Antibody variants against sulfur carrier protein ThiS

The target is sulfur carrier protein ThiS from Alphaproteobacteria: MSATISVNGLQKAATATTVFDLLREESIDPGARFLAVAINGTVVPRSKWDGAQINPGDDIEIVSAAPGG

The starting antibody Fv, with heavy (HC) and light (LC) chains each numbered sequentially: VH: EVQLVQSGAEVKKPGESLKISCKGSGYTFTSYKIGWVRQMPGKGLEWMGYIVVNSGNPRYSEKFKVQVTISADKSISTAYLQWSSLKASDTAMYYCARYDYLIFLSSALAVWGQGTLVTVSS VL: DIVMTQTPLSLSVTPGQPASISCRSSQSVENDDGFNYLHWYLQKPGQSPQLLIYEASNRFSGVPDRFSGSGSGTDFTLKISRVEAEDVGVYYCMQKLQAPTTFGQGTKVEIK

In silico complex, binder last:
């Protein structure tokens, strides 16, 4: 495999270059409420998603909150 | 039942190598990250790093980056913490723990192994 | 690195009385999503740590309702409404907003 990332523990081709690009590839509305993203164990604030770079080997977590749960 | 079972206590001399293990059971091992936490005698908890089991890619605290190697063998559901040359200052309890996705990025360390005591003395 | 500071470092409590533990972070652990990436653990004597509270205020499965967490930003509190003998141990706060993950120094709770 030439270039991959991990998204929520599952391997994926490293095609997205920013957090916004990745959300688009995953069909996730970047404007969704209670959405959070982390790169390599660091939470990326929503205000920085358009500039946050995704590199091969990155560990990405994308989760939405489940209020009450 | 979700469990992490660690290898037994070790008594070693400075300069020796060591590889301790953390075997997961009761869940799909490759779907989670495994972290390692050090506790020196009488001291608090220190995060060492983790491994994304499915990819085999570890991440390290800067303090531990050149001190240890974190790895996994997903065919036997086991993560490892390894030293190439132990020092007396490596004497500590070492825990593995599984990150759970509870709410959001509350990937908290929710399932812990029983710990492996490593004693390094001349 | 975000430094987590706990006070007090040691606490001796009469059974049935309340206990309160403070955790302060060197910078905010609140993200712009409004969530606080702050967790509480208990390590009972001779045992592994166990998760008590996640995201500042949510009790983990099986944790008695006498445990509660509160706070936001840089200041957090764990409260035990009525301390029982089984609550003895060292309590740690932990942040996971920013790598590296960091723990507080711990607060030892004892029964007097």
């Amino acid at each position: 495999m030439s270039a991959t990332i991990s998204v929520n523990g599952l391997q994926k081709a490293a095609t997205a270059t920013t957090v916004f690009d990745l959300l688009r590839e995953e069909s996730i509305d970047p404007g969704a409420r209670f959405l959070a993203v982390a790169i390599n164990g660091t939470v990326v604030p929503r205000s920085k998603w358009d500039g946050a770079q995704i590199n091969p080997g990155d560990d990405i977590e994308i989760v939405s909150a489940a209020p009450g749960g | 039942e979700v469990q992490l079972v660690q290898s037994g206590a070790e008594v070693k001399k400075p300069g020796e190598s060591l590889k301790i293990s953390c075997k997961g059971s009761g869940y799909t091992f490759t779907s989670y990250k495994i972290g390692w936490v050090r506790q020196m005698p009488g001291k608090g908890l220190e995060w060492m790093g983790y491994i994304v089991v499915n990819s085999g890619n570890p991440r390290y605290s800067e303090k531990f980056k050149v001190q240890v190697t974190i790895s996994a063998d997903k065919s036997i559901s086991t993560a490892y913490l390894q030293w190439s040359s132990l020092k007396a200052s490596d004497t500590a309890m070492y825990y593995c723990a599984r990150y759970d996705y509870l709410i959001f990025l509350s990937s908290a360390l929710a399932v812990w192994g029983q710990g492996t005591l490593v004693t390094v003395s001349s | 690195d975000i430094v987590m500071t706990q006070t007090p470092l040691s606490l001796s409590v009469t059974p049935g009385q309340p206990a309160s533990i403070s955790c302060r972070s060197s910078q905010s652990v609140e993200n712009d999503d409004g969530f606080n990436y702050l967790h509480w653990y208990l390590q009972k004597p001779g045992q592994s740590p166990q998760l008590l509270i996640y995201e500042a205020s949510n009790r983990f499965s099986g944790v008695p309702d006498r445990f509660s967490g509160s706070g936001s930003g840089t200041d957090f509190t764990l409260k035990i409404s009525r301390v029982e003998a089984e609550d003895v141990g060292v309590y740690y706060c932990m942040q996971k907003l920013q790598a590296p993950t960091t723990f507080g120094q711990g607060t030892k709770v004892e029964i007097k």

All structures and binding effects described here are computed predictions, not measurements.

Q: Consider HC Arg59 to Lys with HC Leu105 to Phe. The arginine hydrogen-bonds to ThiS Asn40 and Gly57 and forms a salt bridge with Asp58. The leucine rests against ThiS Ala36, Val37, Ala38, Val43, Glu61 and Val63. Does this pair raise, lower, or preserve binding?

A: It is predicted to preserve it, so the starting design remains the reference, the best so far. Lysine loses the salt bridge and phenylalanine reaches only ThiS Ala36 and Val63, suggesting some tolerance at these positions.

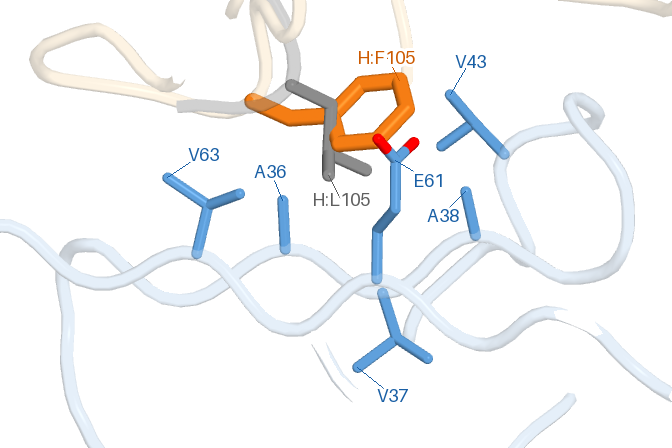
HC Leu105 to Phe, with the old side chain gray, the new one orange, and ThiS residues including Ala36 and Val63 blue. In every panel, a dashed line is a polar contact in that particular model; a bond that most other predictions lack is treated as absent in the text.

Q: HC Tyr50 lies against ThiS Asp59 and hydrogen-bonds to it, while HC Ser55 contacts ThiS Gln11. Could you say whether HC Tyr50 to Met with HC Ser55 to Gly is likely to hurt the interaction?

A: Yes, it is predicted to hurt. Both replacements only graze their partners, and HC Arg59 loses its salt bridge. Methionine's lack of a hydroxyl may matter, though neither mutation is tested alone.

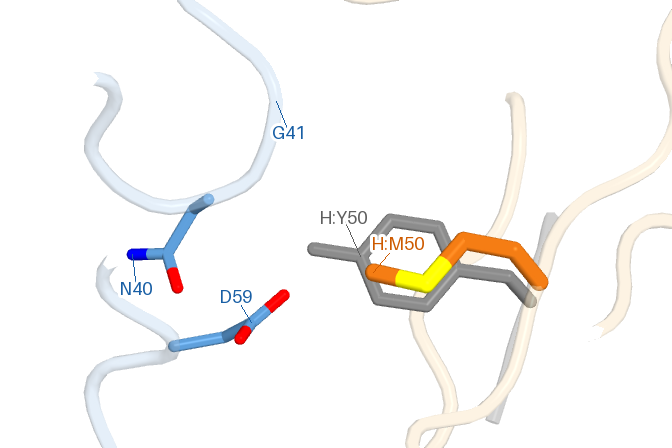
HC Tyr50 to Met, with ThiS Asn40, Gly41 and Asp59.

Q: HC Lys33 forms salt bridges with ThiS Asp59 and Glu61. Assess whether HC Lys33 to Phe damages binding.

A: It does; predicted binding suffers greatly, and no reliable complex emerges. Phenylalanine probably leaves these acidic groups without their positive partner.

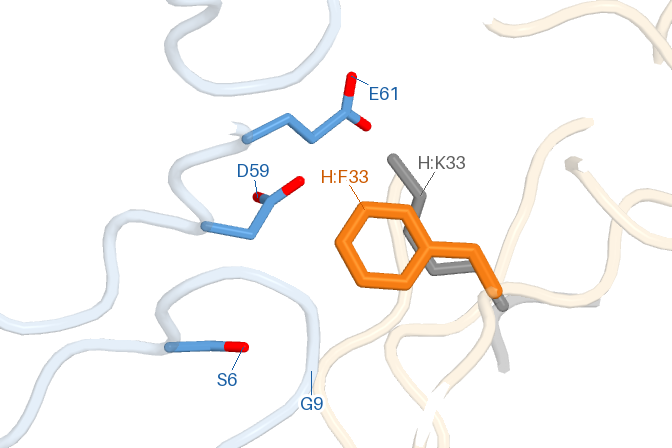
HC Lys33 to Phe, with ThiS Asp59 and Glu61.

Q: Consider HC Asn54 to Arg with LC Asp32 to Asn. HC Asn54 skims ThiS Gly9, Leu10 and Gln11. LC Asp32 sits against ThiS Pro45 and Arg46 and hydrogen-bonds to the backbone of Arg46 and Ser47. Does binding rise, fall, or hold?

A: Predicted binding falls sharply, with no dependable structure to inspect. Losing a negative charge at the start of a target helix could be responsible, as could the bulky arginine.

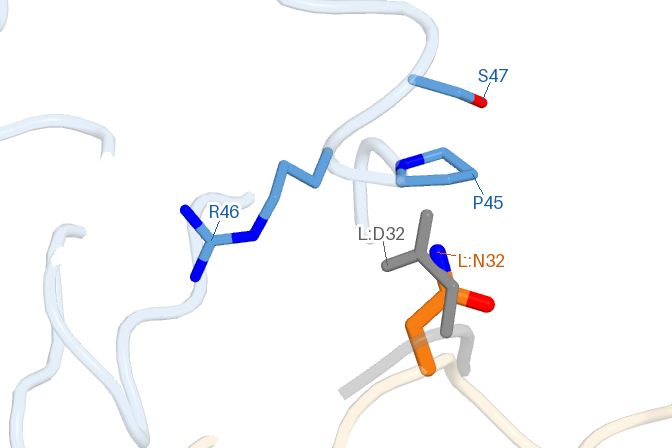
LC Asp32 to Asn, with ThiS Pro45, Arg46 and Ser47.

Q: HC Tyr50 hydrogen-bonds to ThiS Asp59, and HC Tyr101 brushes ThiS Asn8 and Glu61. Would you expect HC Tyr50 to Arg with HC Tyr101 to Leu to hurt the interaction?

A: Yes, the modelled interaction weakens. Arginine gains a salt bridge to ThiS Asp59, but HC Lys33 loses its own and HC Val52 loses contact there. Leucine makes no lasting contact. The new charge may compete with the lysine.

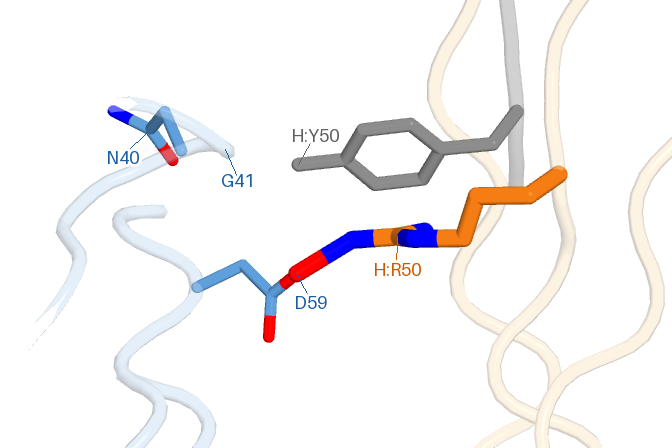
HC Tyr50 to Arg, with ThiS Asn40, Gly41 and Asp59.

Q: LC Asp32 hydrogen-bonds to the backbone of ThiS Arg46 and Ser47. Assess whether LC Asp32 to Tyr damages binding.

A: It does; computed binding suffers badly, and the antibody cannot be placed with confidence. A small carboxylate suits the exposed backbone NH groups where a helix begins, and a large neutral ring probably cannot take over that role.

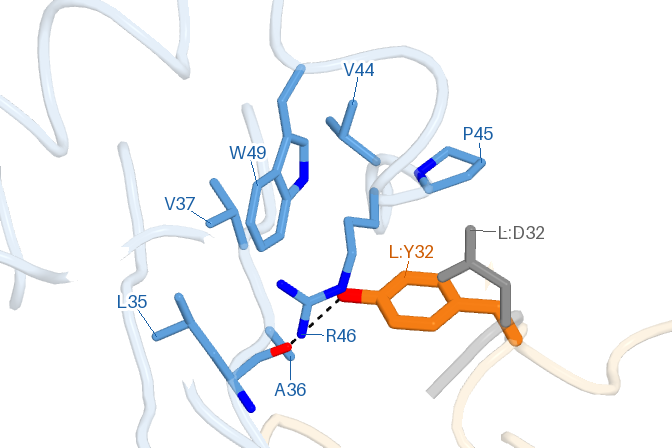
LC Asp32 to Tyr, with ThiS residues including Pro45, Arg46 and Trp49.

Q: Consider HC Asn54 to Asp with HC Arg59 to Thr. The asparagine lightly touches ThiS Gly9 through Gln11, and the arginine engages ThiS Asn40, Gly57 and Asp58. Does this raise, lower, or preserve binding?

A: It is expected to preserve it, and the reference stays. Aspartate settles against ThiS Leu10 and Gln11, hydrogen-bonding to the latter's backbone, while threonine has no stable contact. A gain may offset a loss.

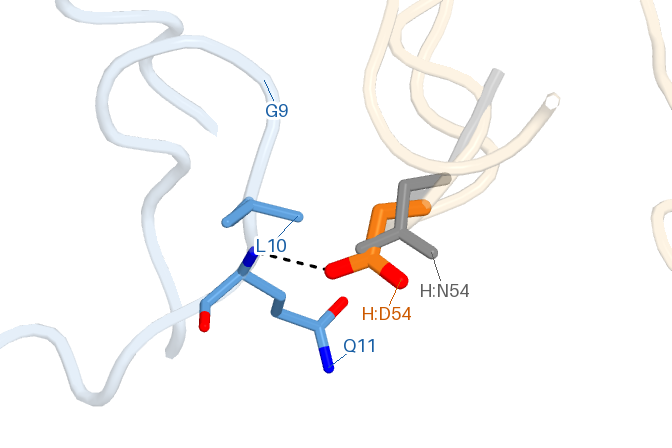
HC Asn54 to Asp, with ThiS Gly9, Leu10 and Gln11.

Q: LC Tyr37 and LC Leu97 both press against ThiS Val43, and the leucine shares a backbone hydrogen bond with it. Could you tell me whether LC Tyr37 to Arg with LC Leu97 to Asp is likely to hurt?

A: Yes, predicted binding drops, although those contacts persist. Placing charges beside a hydrophobic valine may carry a cost, since they must shed water.

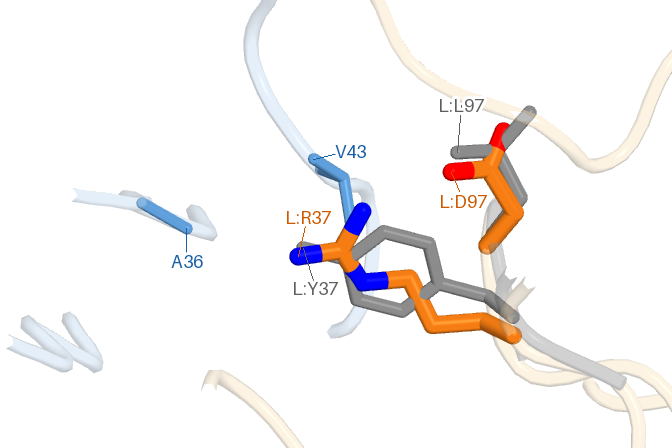
LC Leu97 to Asp and LC Tyr37 to Arg, with ThiS Ala36 and Val43.

Q: HC Val52 touches ThiS Asp59, and HC Phe104 nestles among ThiS Phe34, Leu35, Ala36, Val63 and Ala65. Assess whether HC Val52 to Lys with HC Phe104 to Tyr damages binding.

A: It does; predicted binding suffers severely, leaving no trustworthy arrangement. The lysine may crowd its neighbors, or the added hydroxyl may suit the nonpolar patch poorly.

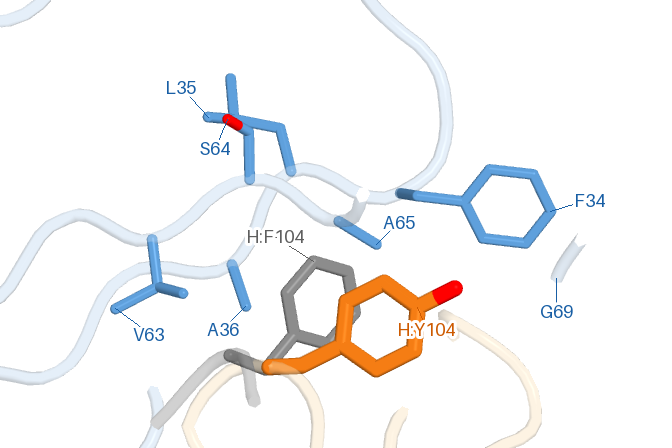
HC Phe104 to Tyr, with ThiS residues including Phe34, Ala36 and Val63.

Q: Consider HC Ile103 to Pro with LC Leu97 to Val. The isoleucine, in CDR-H3, has no consistent target contact, while the leucine, in CDR-L3, meets ThiS Val43. Does binding rise, fall, or hold?

A: Predicted binding rises, and this mutant becomes the reference. Valine keeps the packing and backbone bond, and proline just reaches ThiS Ala65. The contacts do not explain the gain, though proline might stiffen its loop favorably.

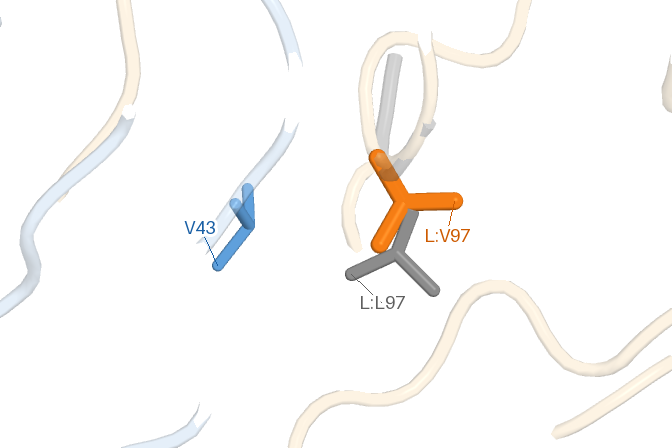
LC Leu97 to Val, with ThiS Val43.

Q: In this reference, HC Asn54 lies against ThiS Leu10 and hydrogen-bonds to the Gln11 backbone. Is HC Asn54 to Asp alone likely to hurt the interaction?

A: No, it is predicted to help, and it joins the reference. The contacts are unchanged, but a charged carboxylate may accept the backbone hydrogen bond more strongly than an amide does.

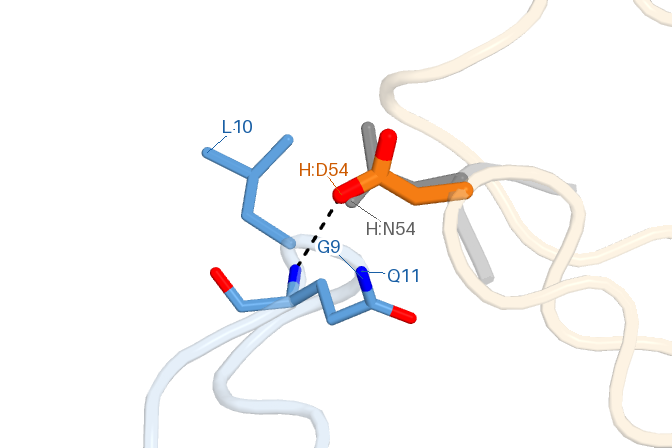
HC Asn54 to Asp, with ThiS Gly9, Leu10 and Gln11.

Q: HC Asn57 grazes ThiS Gly57, and LC Val97 pairs with ThiS Val43. Assess whether HC Asn57 to Leu with LC Val97 to Phe damages binding.

A: It doesn't; computed binding improves, and both mutations enter the reference. Each position keeps its contacts, and the HC Ser107 backbone gains a hydrogen bond to ThiS Glu61. Phenylalanine may cover the target valine more fully, but either mutation could be responsible.

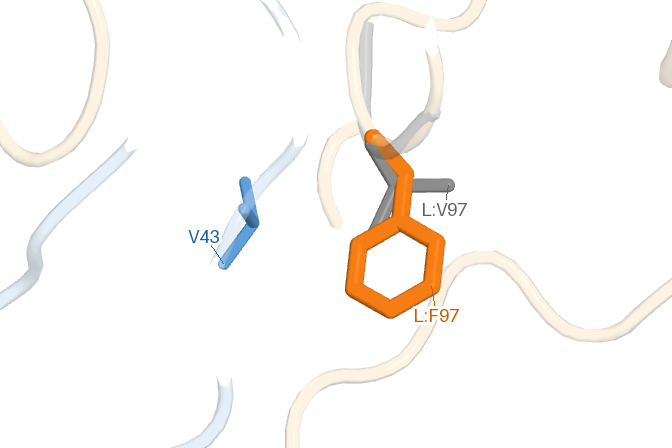
LC Val97 to Phe, with ThiS Val43.

Q: Consider LC Asn31 to Gly with LC Gln98 to Tyr. The asparagine contacts ThiS Val43, and the glutamine skims ThiS Gly41 and Thr42. Does this raise, lower, or preserve binding?

A: It lowers predicted binding. Tyrosine leans on ThiS Thr42, but glycine gives up the Val43 contact, and CDR-H3 loses contacts with ThiS Gly9, Glu61 and Ala65. The losses seem to outweigh the new packing.

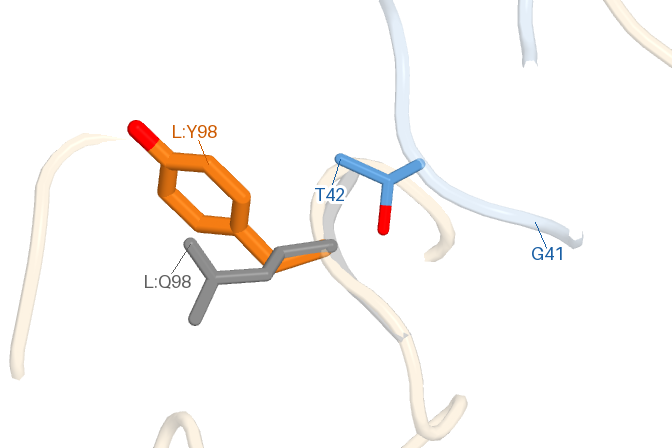
LC Gln98 to Tyr, with ThiS Gly41 and Thr42.

Q: HC Ser55 rests against ThiS Gln11. Could you say whether HC Ser55 to His is likely to hurt the interaction?

A: Yes, it is predicted to hurt. Histidine hydrogen-bonds to ThiS Thr4 and also touches Ile5, Ser6 and Gln11. However, hydrogen bonds disappear between the HC Ser107 backbone and ThiS Glu61, and between LC Asp32 and the ThiS Ser47 side chain. The larger residue may shift the overall fit.

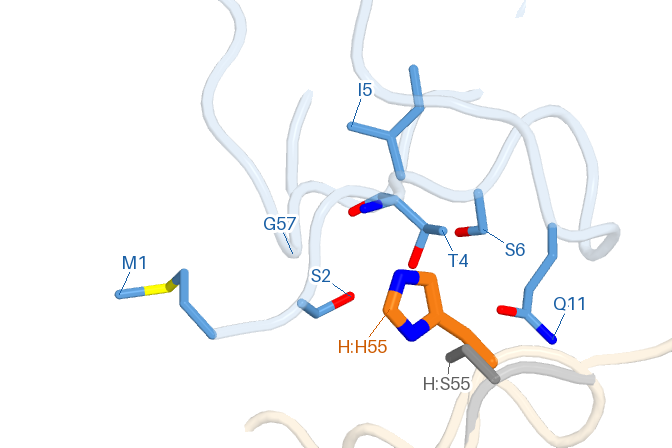
HC Ser55 to His, with ThiS residues including Thr4, Ile5, Ser6 and Gln11.

Q: HC Asp54 contacts ThiS Leu10 and bonds to the Gln11 backbone, while LC Gln98 brushes ThiS Gly41 and Thr42. Assess whether HC Asp54 to Tyr with LC Gln98 to His damages binding.

A: It does; predicted binding suffers greatly. Tyrosine touches ThiS Leu10 and Gln11 without the backbone bond, and histidine meets ThiS Thr42. HC Ser55, Tyr101 and Leu105 also lose contacts. Replacing the compact hydrogen-bond acceptor is a plausible cause, though histidine may contribute.

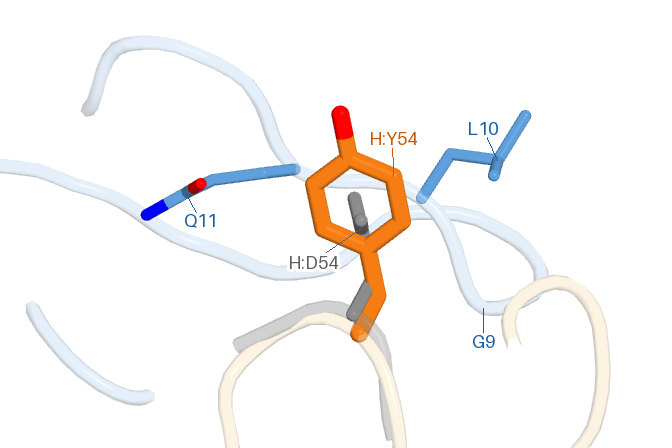
HC Asp54 to Tyr, with ThiS Gly9, Leu10 and Gln11.

The best design, predicted to bind far better than the start, carries HC Asn54 to Asp, HC Asn57 to Leu, HC Ile103 to Pro and LC Leu97 to Phe: VH: EVQLVQSGAEVKKPGESLKISCKGSGYTFTSYKIGWVRQMPGKGLEWMGYIVVDSGLPRYSEKFKVQVTISADKSISTAYLQWSSLKASDTAMYYCARYDYLPFLSSALAVWGQGTLVTVSS VL: DIVMTQTPLSLSVTPGQPASISCRSSQSVENDDGFNYLHWYLQKPGQSPQLLIYEASNRFSGVPDRFSGSGSGTDFTLKISRVEAEDVGVYYCMQKFQAPTTFGQGTKVEIK

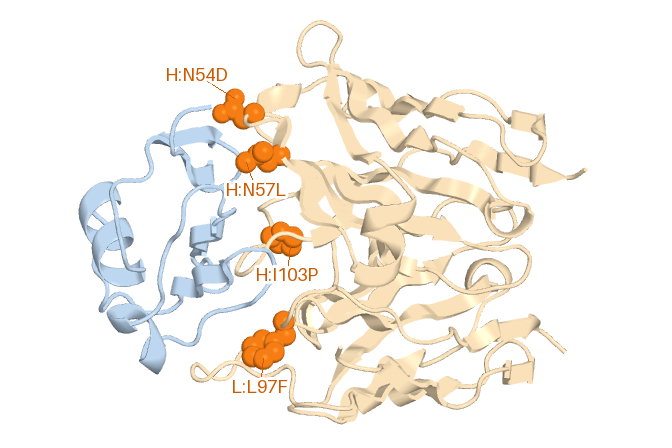
The final complex, with ThiS pale blue, the antibody pale orange, and side chains that differ from the start as orange spheres.

The predictions favor a positive charge at HC 33, facing ThiS Asp59 and Glu61, with tyrosine alongside at HC 50. In the final model, HC Ser106, HC Ser107 and LC Lys96 also engage that glutamate. Aspartate is favored at LC 32 and HC 54, where the target offers backbone hydrogen bonds.

Around ThiS Val43, the models favor nonpolar or aromatic side chains such as LC Phe97 and LC Tyr37. HC Leu105 covers ThiS Phe34, Ala36 and Ala65, where HC Phe104 is no longer a main contact. HC Pro103, HC Leu57 and LC Phe97 are supported only as members of paired mutations.

The predictions argue against aromatic replacements for HC Lys33 or LC Asp32 and against histidine at HC 55, despite its added contacts. Less certainly, they also disfavor bulk at HC 54 and charges beside ThiS Val43.